# Fitting a nanobody to pyridoxamine 5'-phosphate oxidase

How do you grip a surface where positively charged arginine and lysine side chains lie close to tryptophans and leucines? Charged groups are costly to pull away from water, whereas nonpolar ones favor burial, and a binder has to accommodate both. This site on a Streptomyces pyridoxamine 5'-phosphate oxidase poses that problem.

Target sequence: MTETEADPHTEPAPPRGGPERKRHVLDRLAKEHDAWVATASSDGEPCLVPLSFVWDRGTLLMCTRRTNPTALNLTPGGPAVVTLDATRDVVHIEGTAVLEEGSGLDPASADAFAAALGWDPRDRKSWVYLRVTPHTVKSWREVNELAGRELMREGNWLV

Starting nanobody (VHH): QVQLVESGGGMVQPGGSLRLSCAASGFTFSDYWMSWVRRAPGKGPEWVSDITPDGGITYYADSVKGRFTISRDNAKNTLYLQMNSLKPEDTALYYCVKDDDIRERLKESWGQGTQVTVSS

Residues are numbered sequentially along each chain, not by an antibody scheme. Every structure and outcome here reflects a computational model's view of the interface, not a lab measurement. Each mutant is made from, and compared with, the best design so far, called the working design.

## 1. E108I

Does E108I, in the binder's CDR3 loop, compromise binding?

Result: No, predicted binding is about the same. E108 forms a salt bridge with the target's R124, which isoleucine only grazes. Elsewhere, binder D101 and R105 gain contacts with target W127 and S52, perhaps offsetting the loss. The working design keeps E108.

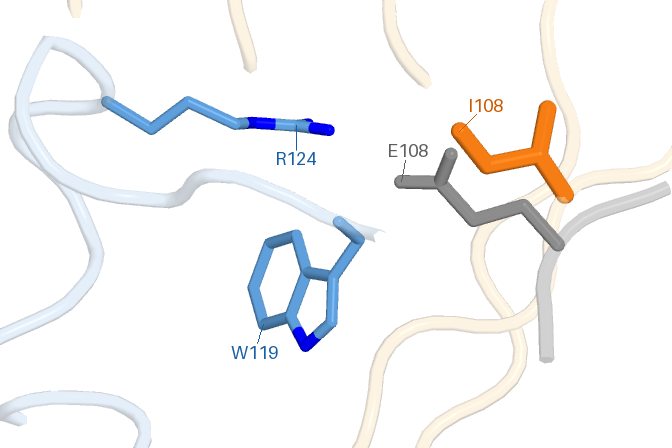
E108I beside target W119 and R124, with the old side chain in gray, the new one in orange and target residues in blue. These views use one predicted model apiece and draw its polar contacts as dashes; a bond that most other predictions lack is treated as absent in the text.

## 2. D50H

Imagine changing only CDR2, with D50H. How would affinity compare?

Result: Predicted affinity is far lower. D50 makes a salt bridge with target R65 and a hydrogen bond to target S126, while the histidine mutant cannot be placed reliably. A bulkier ring without the negative charge probably suits this basic patch poorly. D50 stays.

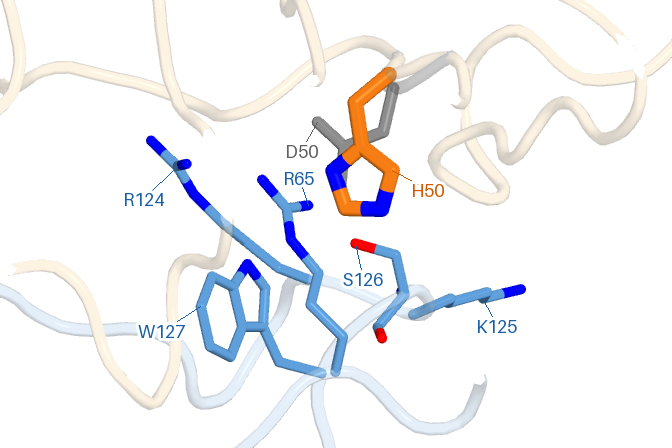
D50H laid onto the earlier design's pose, with target R65 and R124 through W127.

## 3. Y59E

Does Y59E, also in CDR2, improve recognition of the target?

Result: No, predicted recognition worsens sharply. Y59 rests against target R66, K125 and S126, and with glutamate the model finds no convincing arrangement. An acid looks attractive near two basic residues, but the broad surface of the ring seems to matter more. Y59 is kept.

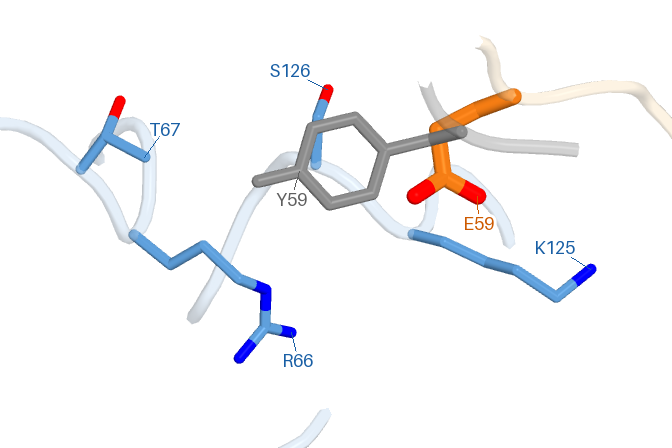
Y59E with target R66, T67, K125 and S126.

## 4. D99E

How would you rate the CDR3 change D99E for binding?

Result: Beneficial, the prediction suggests. D99 pairs with target R65 alone, whereas E99 bridges both R65 and R124, presumably because one extra methylene extends its reach. The backbone of binder R103 also gains hydrogen bonds to target S52, though some packing is lost elsewhere. E99 joins the working design.

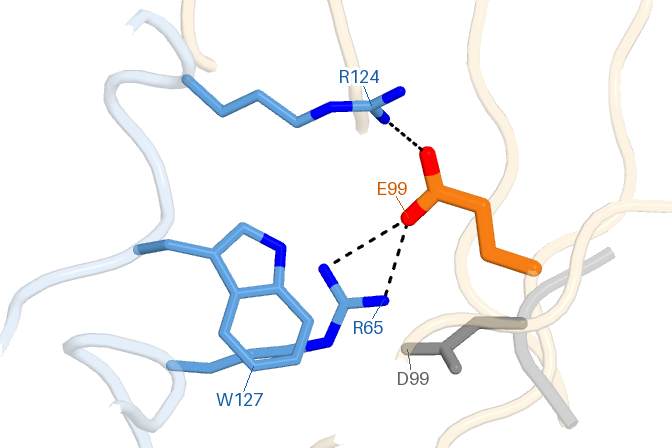
D99E with target R65, R124 and W127.

## 5. L106F

Would L106F, in CDR3, make binding worse or better?

Result: Worse, as modelled. Leucine touches both W119 and W127 of the target, but phenylalanine retains only W119, and the hydrogen bonds between binder R103 and target S52 disappear. The larger, flatter ring may nudge the loop out of place. L106 remains.

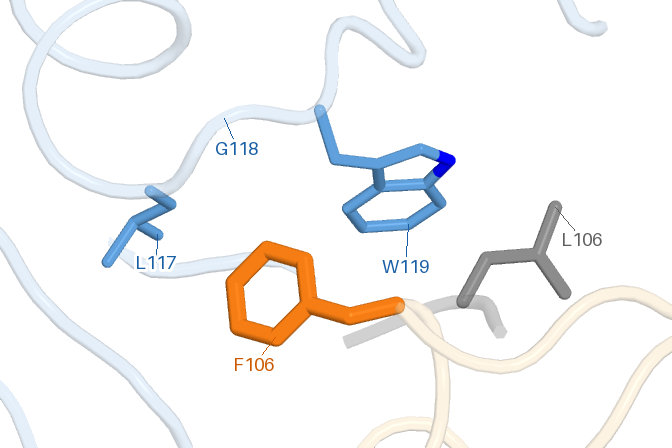
L106F with target L117, G118 and W119, the old binder laid onto the new pose.

## 6. D50S

Is the CDR2 mutant D50S a weaker or stronger partner for the target?

Result: Much weaker, according to the prediction. In the current working design, D50 hydrogen-bonds to target S126. Serine could in principle do likewise, yet the mutant has no dependable binding mode. Being small and polar is apparently insufficient, which points to a need for the carboxylate. D50 is retained.

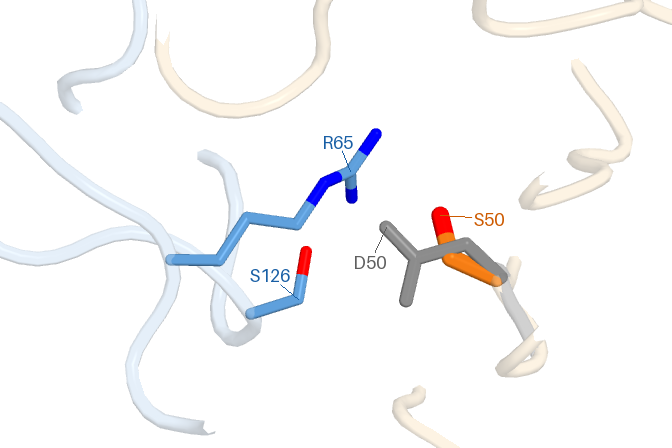
D50S laid onto the earlier design's pose, with target R65 and S126.

## 7. E99Y

Does E99Y, in CDR3, compromise binding?

Result: Yes, predicted binding suffers. Salt bridges to target R65 and R124 give way to a hydrogen bond to R124. Binder D50 now pairs with R65, but binder R103 loses its backbone bonds to target S52. A neutral hydroxyl seems a poor substitute for a charge between two arginines, and E99 stays.

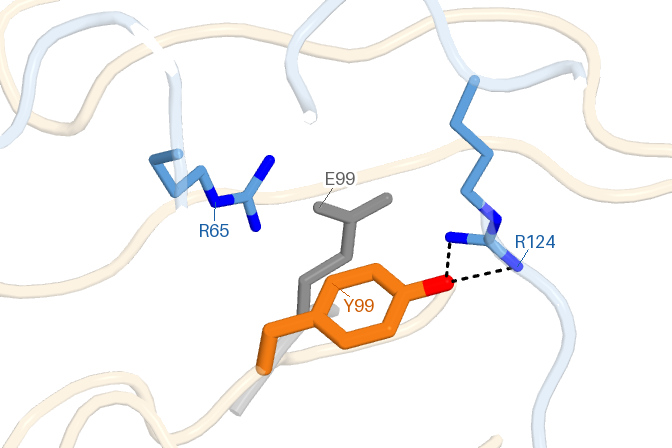
E99Y with target R65 and R124.

## 8. R103L

Picture a mutant differing only by R103L in CDR3. How would its affinity compare?

Result: Computed affinity is roughly unchanged. R103 lies against target D34 and P50 and bonds through its backbone to target S52. Leucine keeps only the P50 contact, and the contacts do not explain why this costs so little. The working design keeps R103.

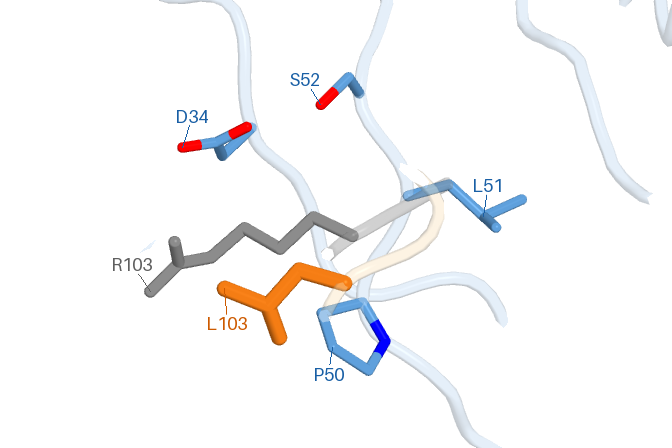
R103L with target D34, P50, L51 and S52.

## 9. E104G

Does the CDR3 change E104G improve recognition of the target?

Result: Yes, modelled recognition improves. E104 touches target L51 and T64 and hydrogen-bonds to T64 and N68. Glycine gives these up and makes a backbone hydrogen bond to target W119. Meanwhile, binder D101 takes over the bond to N68, and binder D50 and R103 gain salt bridges with target R65 and D34, respectively.

Removing the side chain may let the loop settle more favorably, so even a residue with good contacts can hold its neighbors back. G104 is carried forward with E99.

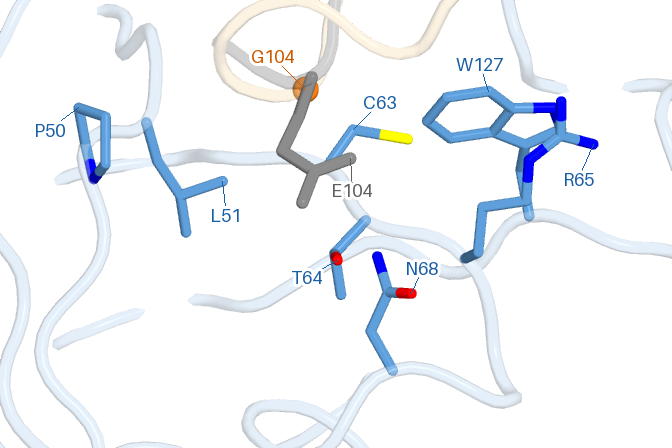
E104G among target residues including L51, T64, R65, N68 and W127.

## 10. D50Y

How would you rate D50Y, in CDR2, for binding?

Result: Very harmful, the model indicates. Tyrosine leans on target R124 and S126 but forfeits the salt bridge to R65 and the hydrogen bond to S126. Binder E99 also loses its bridge to R124, and framework W47 its contact with target K125. Packing apparently cannot replace this charged network, so D50 stays.

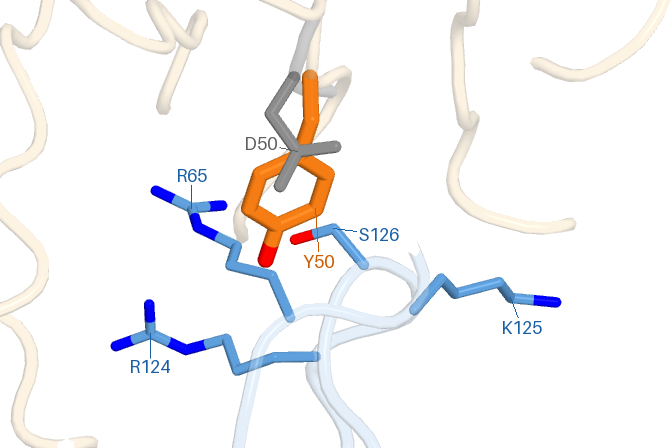
D50Y with target R65, R124, K125 and S126.

## 11. R103S

Would R103S, in CDR3, make binding worse or better?

Result: Neither, in the prediction. Serine loses the salt bridge to target D34 but preserves contact with target P50 and L51 and the backbone bonds to S52. The long, charged side chain therefore looks dispensable. With no clear gain, R103 remains.

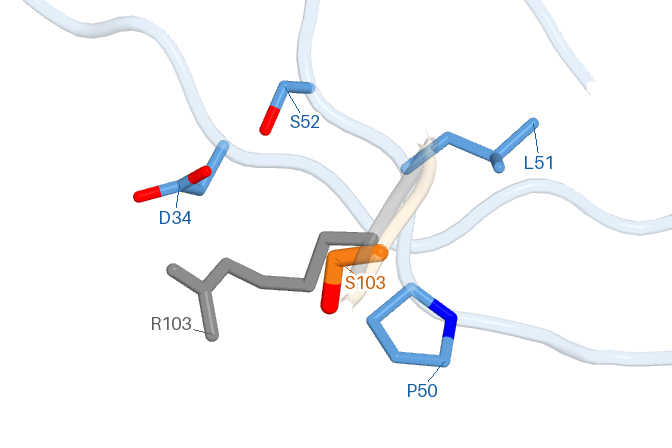
R103S with target D34, P50, L51 and S52.

## 12. R105T

Is the CDR3 mutant R105T a weaker or stronger partner?

Result: Apparently neither, as computed. R105 forms a salt bridge with target D34, hydrogen-bonds to S52 and lies against S52, L117 and W119. Threonine retains just L117 and W119, and binder D50 loses its bridge to target R65. Arginine's polar bonds may barely repay the cost of shedding water. The working design is unchanged.

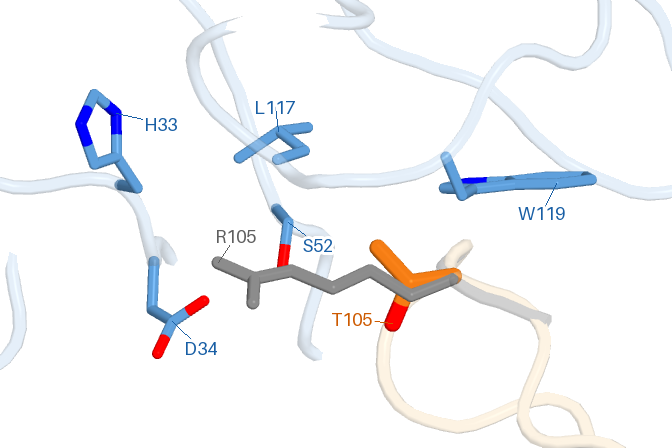
R105T with target H33, D34, S52, L117 and W119.

## 13. R103K

Does R103K, in CDR3, compromise binding?

Result: No, binding is predicted to stay intact. Lysine reproduces arginine's salt bridge to target D34, its packing against P50 and L51, and its backbone bonds to S52. A similar outcome fits such a conservative swap, and R103 is kept.

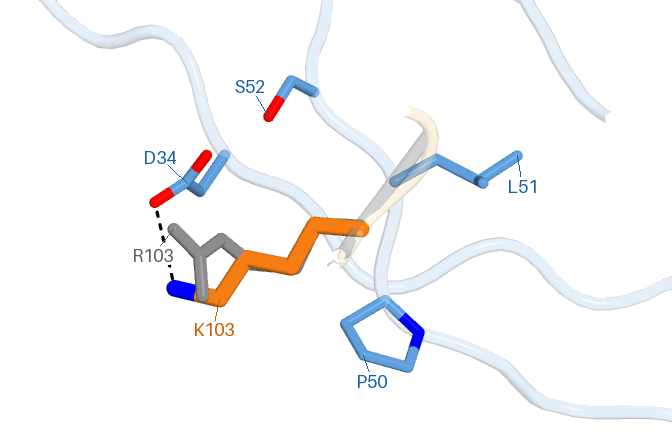
R103K with target D34, P50, L51 and S52.

## 14. G104Q

Suppose the only difference is G104Q in CDR3. How would affinity compare?

Result: Expected affinity is lower than the working design's. Glutamine touches target L51, but the backbone bond to target W119 is gone. Binder D101 switches from target N68 to R65, while binder D50 loses R65 and binder W33 loses target T67. As with glutamate, a long side chain here seems to disturb its neighbors' contacts. G104 stays.

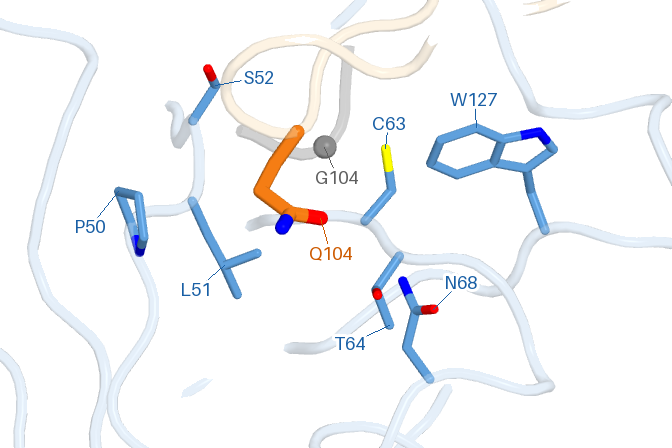
G104Q among target residues including L51, S52, T64, N68 and W127.

## 15. R105I

Does the CDR3 change R105I improve recognition of the target?

Result: Yes, predicted recognition improves. Isoleucine drops arginine's polar bonds to target D34 and S52 but still packs against S52, L117 and W119. Binder R103 loses a hydrogen bond to S52, although their backbones remain paired.

Compare threonine, which is also branched but smaller and more polar, and which does not reach S52. Isoleucine probably fills this largely nonpolar spot better, without the cost of burying a charge. I105 enters the working design.

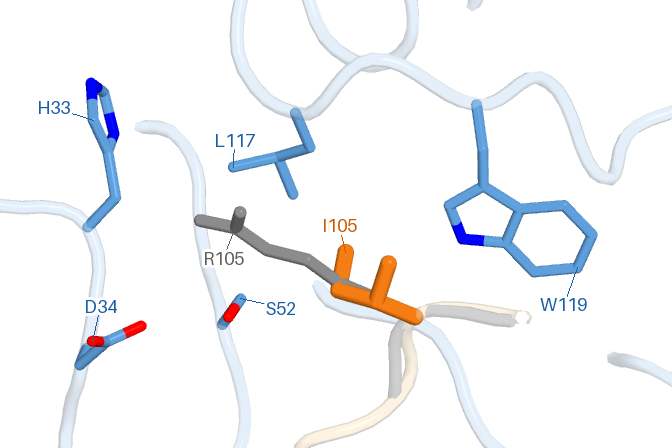
R105I with target H33, D34, S52, L117 and W119.

## 16. E99I

How would you rate E99I, in CDR3, for binding?

Result: Harmful, going by the prediction. Isoleucine only brushes target R65 and R124, where glutamate forms salt bridges with both. Binder S35 picks up a hydrogen bond to R124, binder D50 shifts from R65 to R124, and binder D101 loses target N68. This reshuffling seems unable to replace the missing charge. E99 is retained.

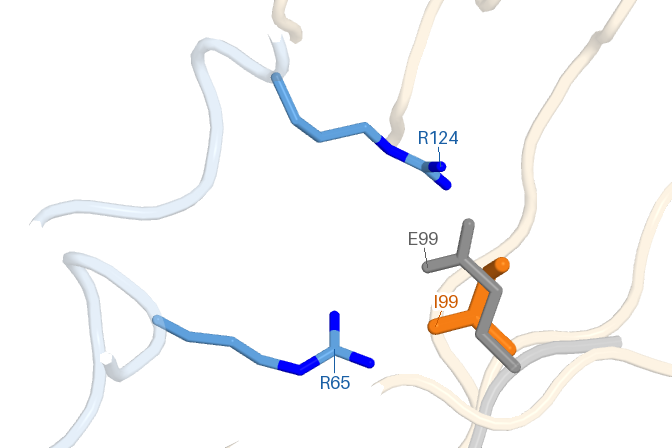
E99I with target R65 and R124.

## What this target wants

The best design overall combines D99E, E104G and R105I. It is predicted to be far better than the start, and its interface is modelled with confidence.

Final sequence: QVQLVESGGGMVQPGGSLRLSCAASGFTFSDYWMSWVRRAPGKGPEWVSDITPDGGITYYADSVKGRFTISRDNAKNTLYLQMNSLKPEDTALYYCVKEDDIRGILKESWGQGTQVTVSS

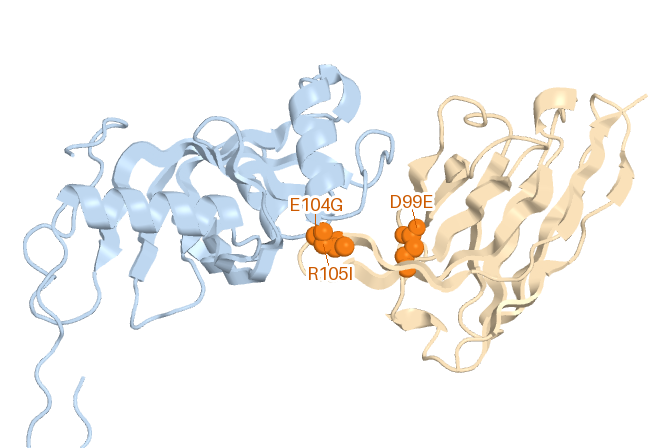
The whole final complex, with the target in pale blue, the binder in pale orange and the side chains that differ from the start as orange spheres.

The predictions favor binder acids facing target R65 and R124: aspartate at 50 and the longer glutamate at 99. Nearby, they prefer tyrosine to an acid at 59. Along CDR3, they favor glycine at 104, isoleucine at 105 against target L117 and W119, and leucine at 106 against target W119 and W127.

Binder position 103 accepts arginine, lysine, serine or leucine, and 108 tolerates isoleucine. Binder W33, W47, D62 and D101 also contact the target, but no mutant tests them.

Above all, the predictions argue against replacing D50 or trading Y59 for glutamate. They also disfavor removing the charge at 99, placing a long polar side chain at 104 and enlarging 106 to phenylalanine.